The target was a hemerythrin family protein from Bacillota, a member of a family known for helical bundles that hold a pair of iron atoms. The site addressed by the binder, a nanobody, lay mainly on helices and combined a hydrophobic patch with neighbouring acidic and basic side chains.

Target sequence: MAIKWNETLAVGVSEIDEQHRGLFDMLSRLLEACNQGKGKETVGSMIDFLEDYAAKHFSSEEKLQIASGYPQYKAHQGMHREYLQNVAGLRAKLEEQGPTLSFVITVNKTVVDWITNHIKKADRELGQHLQSKSK

Starting nanobody sequence: QVQLVESGGGLVQSGDSLRLSCTASGRTSRILATGWYRQAPGKRRELVADIYNYGAIFYADSVKGRFTISRDNTKDTVYLQMNSLKPEDTAVYYCNARDSSTGENYWGKGTQVTVSS

The predicted pose of the binder on its target:
Amino acid sequence: MAIKWNETLAVGVSEIDEQHRGLFDMLSRLLEACNQGKGKETVGSMIDFLEDYAAKHFSSEEKLQIASGYPQYKAHQGMHREYLQNVAGLRAKLEEQGPTLSFVITVNKTVVDWITNHIKKADRELGQHLQSKSK
Amino acid sequence: QVQLVESGGGLVQSGDSLRLSCTASGRTSRILATGWYRQAPGKRRELVADIYNYGAIFYADSVKGRFTISRDNTKDTVYLQMNSLKPEDTAVYYCNARDSSTGENYWGKGTQVTVSS
Repeated sequence: MAIKWNETLAVGVSEIDEQHRGLFDMLSRLLEACNQGKGKETVGSMIDFLEDYAAKHFSSEEKLQIASGYPQYKAHQGMHREYLQNVAGLRAKLEEQGPTLSFVITVNKTVVDWITNHIKKADRELGQHLQSKSK
Repeated sequence: QVQLVESGGGLVQSGDSLRLSCTASGRTSRILATGWYRQAPGKRRELVADIYNYGAIFYADSVKGRFTISRDNTKDTVYLQMNSLKPEDTAVYYCNARDSSTGENYWGKGTQVTVSS
């Protein structure tokens, strides 16, 4: 299954959209590694990236929220903390069970599902707020 | 169009360090990520390290802990610090940049790194 950025995922804020494009770029490469039989060798480095990405991307989004007075800041921050807990759980499973093929598939699906839903709901609301302030 | 120019390759001994540079010119404002690939004789080109415009970094397992990627935005330059080099690191190293809107790849001409035992 190909994982590609498309414009229906855009939230209308270039800084946020560029960071989302970067996440999808990396997820596409993990899927490509699985297609080449290298998913087990790659998944640890991918989890490292997902943790680093989350720390930087969520910090960037939350700064925009604070600077713009976004009313739903607390709820949005809570979703970011939930994501970080989920990624920590994936790392714990990797350490416990090792990089099985089924684990690699689970990581890709879990991350893709979460980020797509987050973009379509929470990040679009943020984008609309930010556009109303910058008009 | 983006043009990429690599420098810093050379011949070194096992255990040595090298620092590669990749300078971008042209329409650089649309670069999503810049990174390094390498290709050893008879092997496929493989991703070594990437840095995204927002700062997130990826390393291949084979170089993690030994190589460090960094960026200087004032010079549109990405660096690869390669420490504790091994003969297995011998390859042509290519700079790669990806366009943020199209996903198109831009490639440099490559720089040779040779690590003797």

Nothing was measured in a lab: the structures and the effect of every substitution were computer predictions. Residues are numbered sequentially along each chain, not by an antibody scheme.

In the starting model, the binder's CDR2 loop covered target Gly22, Met26, Phe49 and Tyr53, while binder Asp50 and Arg98 paired with target Arg29 and Asp25, respectively. Each trial was built on the best design so far, called the parent, and compared with it.

## Trial 1: Arg98 to Tyr

Changing Arg98 to Tyr in the binder's CDR3 was predicted to weaken binding. The arginine had rested against target Asp25 and formed a salt bridge with it, despite lying near the positive charge of target Arg29. The variant could not be placed reliably on the target, so its contacts were unknown. Losing the salt bridge probably cost more than any relief from repulsion returned.

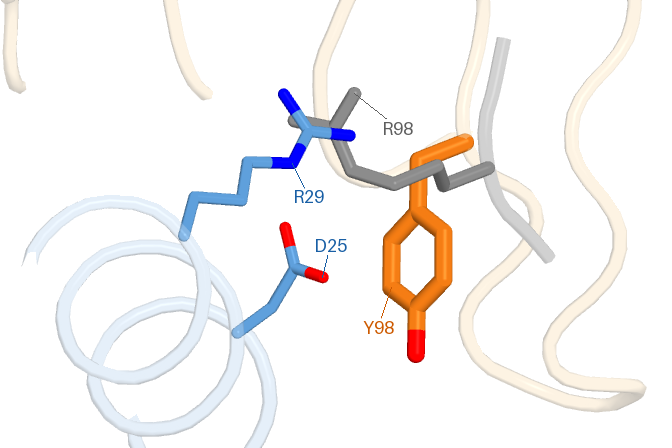
Arg98 to Tyr is shown with the old side chain in gray, the new one in orange, and target Asp25 and Arg29 in blue. Dashes in these pictures mark polar contacts in a single prediction; the text follows the consensus of the predictions, so the two can differ.

## Trial 2: Tyr52 to Phe

Predicted affinity fell with Tyr52 to Phe in CDR2. The tyrosine had lain against target Gly22, Asp25, Met26 and Phe49 and made hydrogen bonds to Asp25 and Arg29. No dependable complex emerged for the variant. Because phenylalanine keeps the ring and lacks only the hydroxyl, the result suggested that the hydrogen bonding mattered.

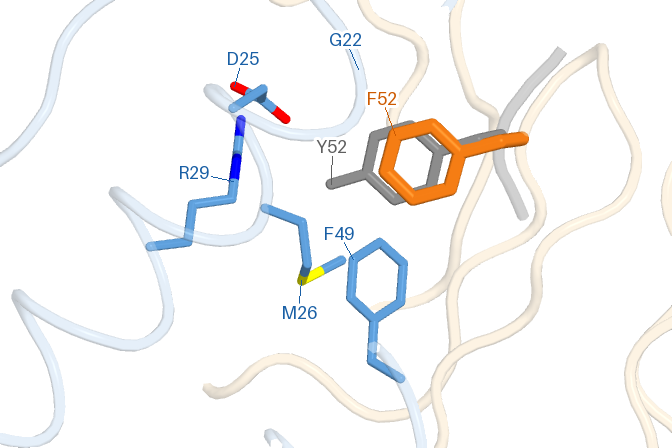
Tyr52 to Phe is shown among target Gly22, Asp25, Met26, Arg29 and Phe49.

## Trial 3: Phe58 to Tyr

The CDR2 substitution Phe58 to Tyr was predicted to boost binding. The new ring kept the contacts with target Met26, Ser45 and Phe49 and also reached Leu30. Elsewhere, binder Leu47 and Asp50 came against target Met26, and binder Leu32 against target Glu18. The added hydroxyl made no hydrogen bond to the target in this model, so the benefit may have come from a closer overall fit. This variant became the parent.

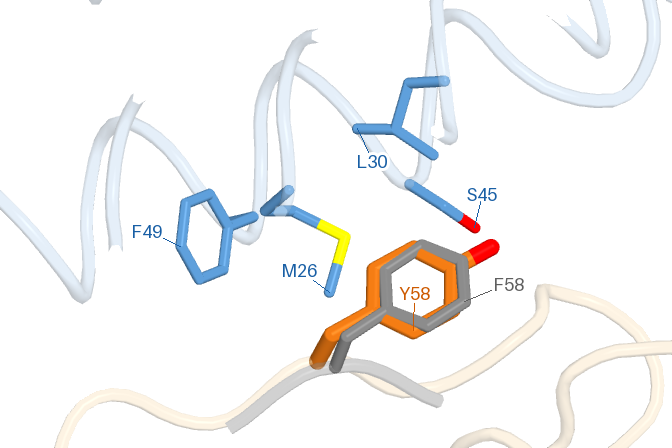
Phe58 to Tyr is shown beside target Met26, Leu30, Ser45 and Phe49.

## Trial 4: Leu32 to Tyr, Tyr52 to Ile and Asn96 to Glu

A variant combining Leu32 to Tyr, Tyr52 to Ile and Asn96 to Glu was expected to be a far weaker binder. In the parent, Leu32 in CDR1 touched target Glu18, Arg21, Gly22 and Asp25, and Asn96 in CDR3 grazed target Arg29. Binder Tyr52, besides its packing, hydrogen-bonded to target Asp25 and the backbone of Met26. The variant's placement was uncertain. Removing the ring and hydroxyl at position 52 was a plausible cause, but the three effects could not be separated.

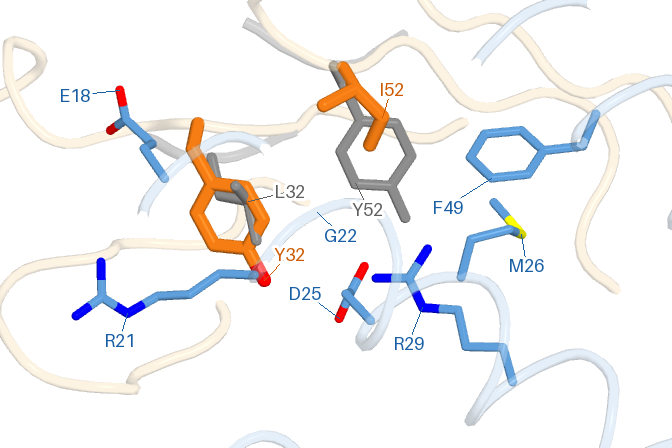
Tyr52 to Ile and Leu32 to Tyr are shown near target Glu18, Arg21, Asp25, Met26 and Phe49.

## Trial 5: Tyr52 to Asp

On its own, Tyr52 to Asp was predicted to be strongly deleterious. No trustworthy arrangement was found for the complex, but chemistry suggested two problems. Aspartate is too small and polar to replace a ring against target Met26 and Phe49, and it would bring a negative charge near target Asp25, which the tyrosine had hydrogen-bonded.

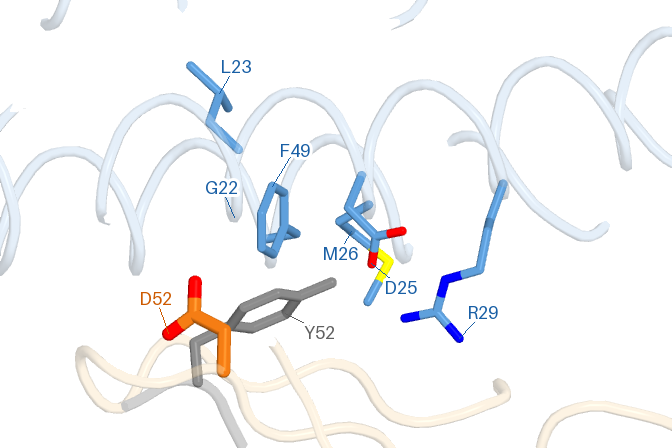
Tyr52 to Asp is shown with target Gly22, Asp25, Met26, Arg29 and Phe49.

## Trial 6: Asp50 to Glu

With Asp50 to Glu in CDR2, predicted affinity fell sharply. The aspartate had formed a salt bridge with target Arg29 and touched Met26, while sitting close to the like charge of target Asp25. The variant gave no reliable structure of the complex. Glutamate keeps the charge but adds a methylene group, which may have misaligned the salt bridge or worsened the repulsion.

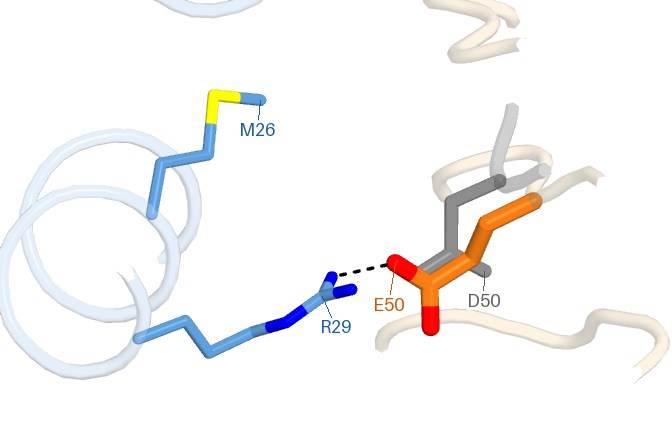
Asp50 to Glu is shown next to target Met26 and Arg29.

## Trial 7: Ile57 to Leu

Ile57 to Leu, in CDR2, was predicted to be roughly neutral. Both residues hydrogen-bonded to target Asp52 through their backbone, an interaction that a swap between similar side chains would be unlikely to disturb. The parent kept its isoleucine.

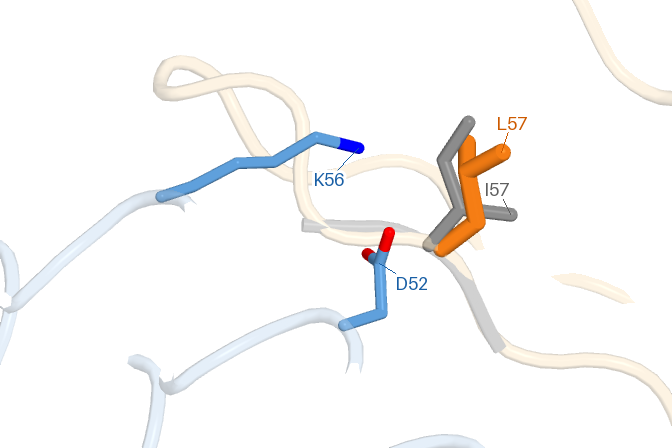
Ile57 to Leu is shown with target Asp52 and Lys56.

## Trial 8: Asn96 to His

Changing Asn96 to His was predicted to diminish binding greatly. The asparagine had made only marginal contact with target Arg29, and the variant could not be positioned with confidence. The contacts did not explain so large a loss.

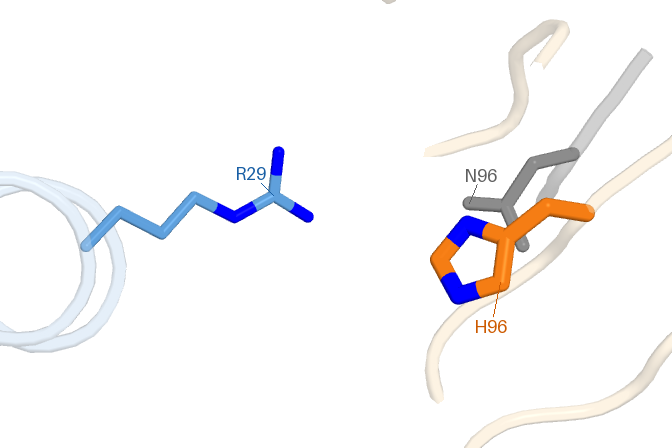
Asn96 to His is shown near target Arg29.

## Trial 9: Arg98 to Tyr

Arg98 to Tyr, now made in the parent carrying Tyr58, was predicted to weaken binding severely. Once again it removed a salt bridge and packing contact with target Asp25 and left the binding geometry unresolved. The gain at position 58 had apparently not made the arginine dispensable.

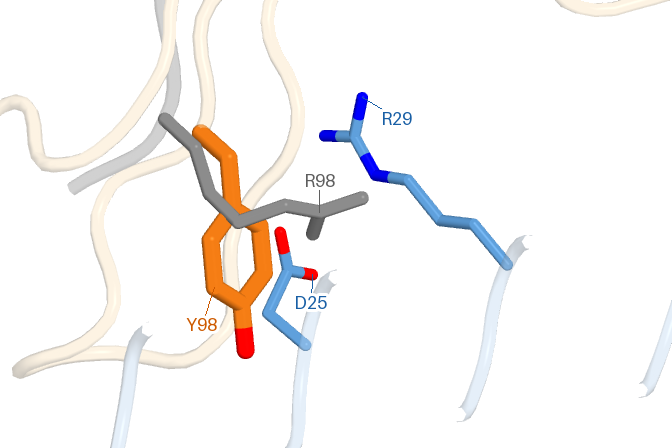
Arg98 to Tyr is shown beside target Asp25 and Arg29.

## Trial 10: Tyr54 to Asp

The variant with Tyr54 to Asp in CDR2 was expected to be a much weaker binder. The tyrosine had nestled against target Gln19, Gly22 and Tyr53, whereas the aspartate's contacts could not be established. Glycine leaves a shallow hollow on a helix that a flat ring can cover, and a short, charged side chain was probably a poor replacement there.

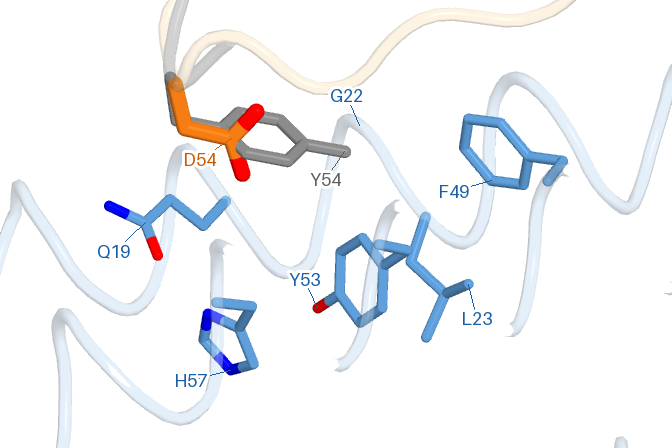
Tyr54 to Asp is shown among target Gln19, Gly22, Leu23, Phe49, Tyr53 and His57.

## Trial 11: Asn96 to Gln

Asn96 to Gln was predicted to be deleterious. The faint contact with target Arg29 gave way to no consistent contact at all. Binder Leu32 also lost touch with target Glu18, as did binder Leu47 and Asp50 with target Met26. Every replacement tried at position 96 was larger than asparagine, so extra bulk may have disturbed the binding surface indirectly.

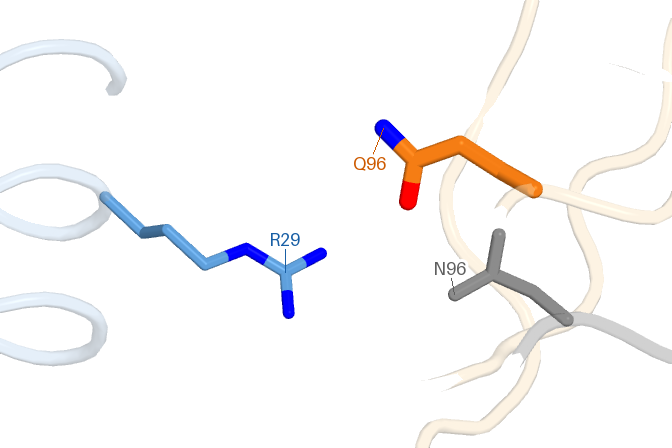
Asn96 to Gln is shown with target Arg29.

## Trial 12: Ser100 to Arg

Predicted affinity rose with Ser100 to Arg in CDR3. Where the serine had simply touched target Glu18, the arginine formed a salt bridge, which presumably outweighed its closeness to target Arg21.

Other contacts shifted and may have contributed. The backbone of binder Arg45 gained a hydrogen bond to target Lys38, binder Tyr58 gained one to target Ser45, and binder Tyr54 reached target Glu18. Meanwhile, binder Leu32 lost contact with target Glu18 and Gly22, and binder Leu47 with target Met26. Arg100 joined Tyr58 in the parent.

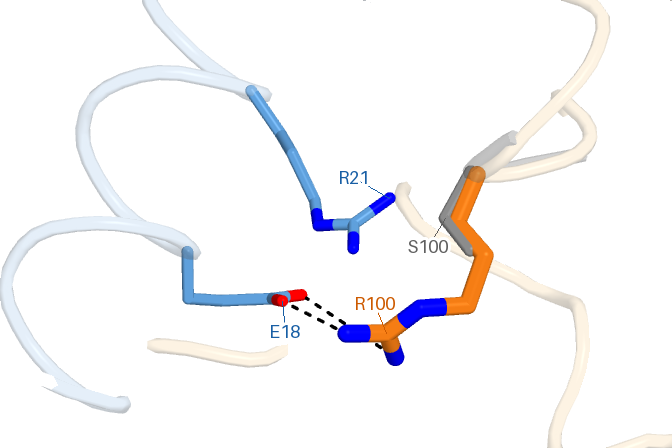
Ser100 to Arg is shown alongside target Glu18 and Arg21.

## Trial 13: Arg98 to His

Changing Arg98 to His was predicted to diminish binding drastically. The arginine had lain against target Asp25 and Arg29, with its salt bridge to Asp25 intact. The variant had no convincing placement. Histidine is shorter and mostly uncharged at neutral pH, so, like tyrosine, it probably could not replace that charge pair.

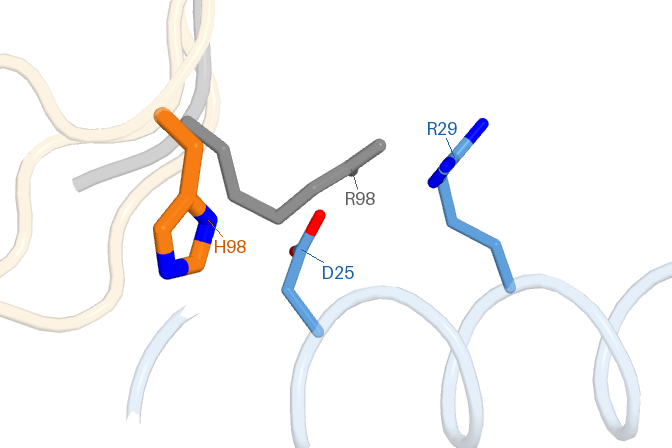
Arg98 to His is shown near target Asp25 and Arg29.

## Trial 14: Asn53 to His

The CDR2 substitution Asn53 to His was predicted to weaken binding. The asparagine had hydrogen-bonded to target Glu18, which the histidine only brushed. The bulkier ring may have been unable to point a donor toward the carboxylate, and the parent stayed unchanged.

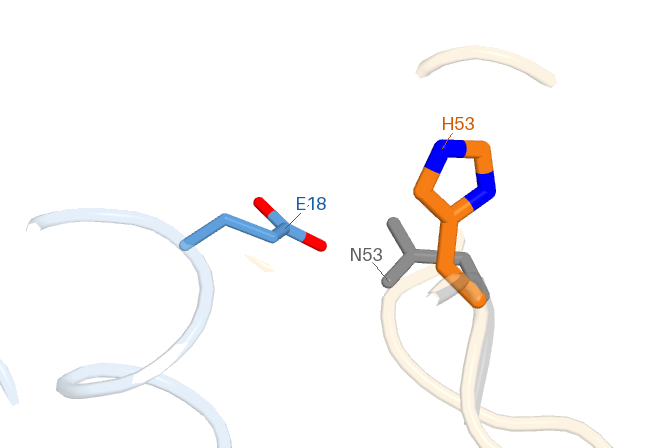
Asn53 to His is shown beside target Glu18.

## Trial 15: Asn53 to Ser, Tyr54 to Phe and Ser101 to Glu

Together, Asn53 to Ser, Tyr54 to Phe and Ser101 to Glu were predicted to strengthen binding. Binder Ser53 preserved the hydrogen bond to target Glu18. Binder Phe54 retained the tyrosine's contacts with target Glu18, Gly22 and Tyr53 and added Gln19 and Met26.

In CDR3, Ser101 had scarcely reached target Trp5, whereas Glu101 formed a salt bridge with target Arg21, albeit near the like charge of target Glu7. The backbone of binder Thr102 gained a hydrogen bond to target Lys4, and binder Asp50 again lay close to target Asp25. Broader packing and the new charge pair were both plausible benefits, but no substitution was tested alone. All three were kept.

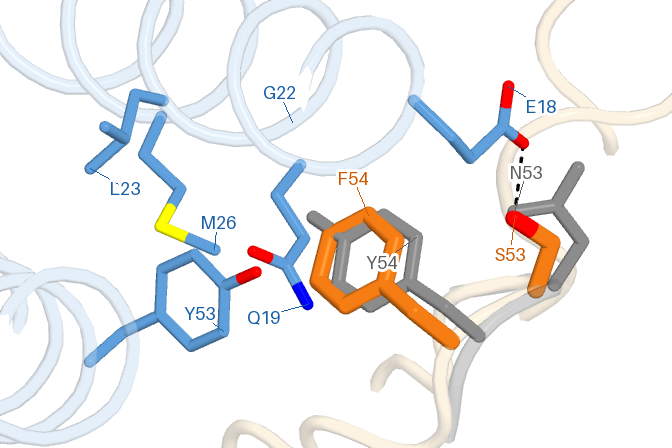
Tyr54 to Phe and Asn53 to Ser are shown with target Glu18, Gln19, Gly22, Met26 and Tyr53.

## The resulting design

The best design carried Asn53 to Ser, Tyr54 to Phe, Phe58 to Tyr, Ser100 to Arg and Ser101 to Glu. It was expected to be a far stronger binder than the starting nanobody, although confidence in its modelled interface was moderate.

Final nanobody sequence: QVQLVESGGGLVQSGDSLRLSCTASGRTSRILATGWYRQAPGKRRELVADIYSFGAIYYADSVKGRFTISRDNTKDTVYLQMNSLKPEDTAVYYCNARDRETGENYWGKGTQVTVSS

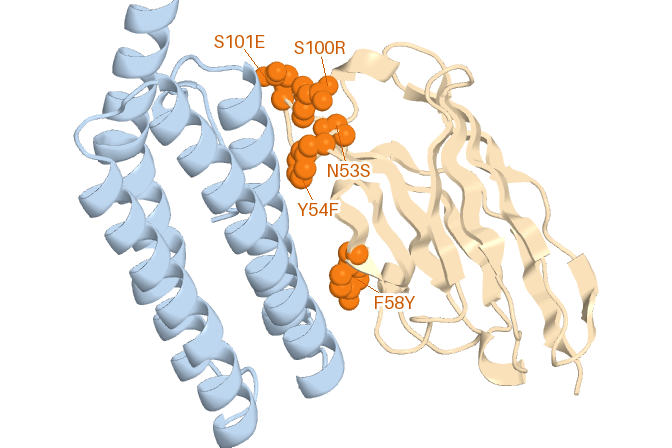
The whole final complex is shown with the target in pale blue, the binder in pale orange and the side chains that differ from the start as orange spheres.

## What the predictions favored

The predictions favored aromatic CDR2 residues over the target's hydrophobic patch. Binder position 52 preferred tyrosine, which packed against target Met26 and Phe49 while hydrogen-bonding to Asp25. Tyrosine also suited position 58, against target Ser45, Met46 and Phe49. Position 54 accommodated either tyrosine or phenylalanine over target Gly22 and Tyr53, and position 53 a small hydrogen-bond donor facing target Glu18.

Beside this patch, the favored design matched the target's charges: binder Asp50 with target Arg29, binder Arg98 with target Asp25, binder Arg100 with target Glu18, and binder Glu101 with target Arg21. The last pair was supported only as part of a combination.

The predictions argued against aspartate at binder position 52 or 54, removing the hydroxyl of Tyr52, lengthening Asp50, trading Arg98 for a neutral ring, and placing histidine at position 53. They also favored keeping Asn96 over the larger residues tried, even though it hardly met the target.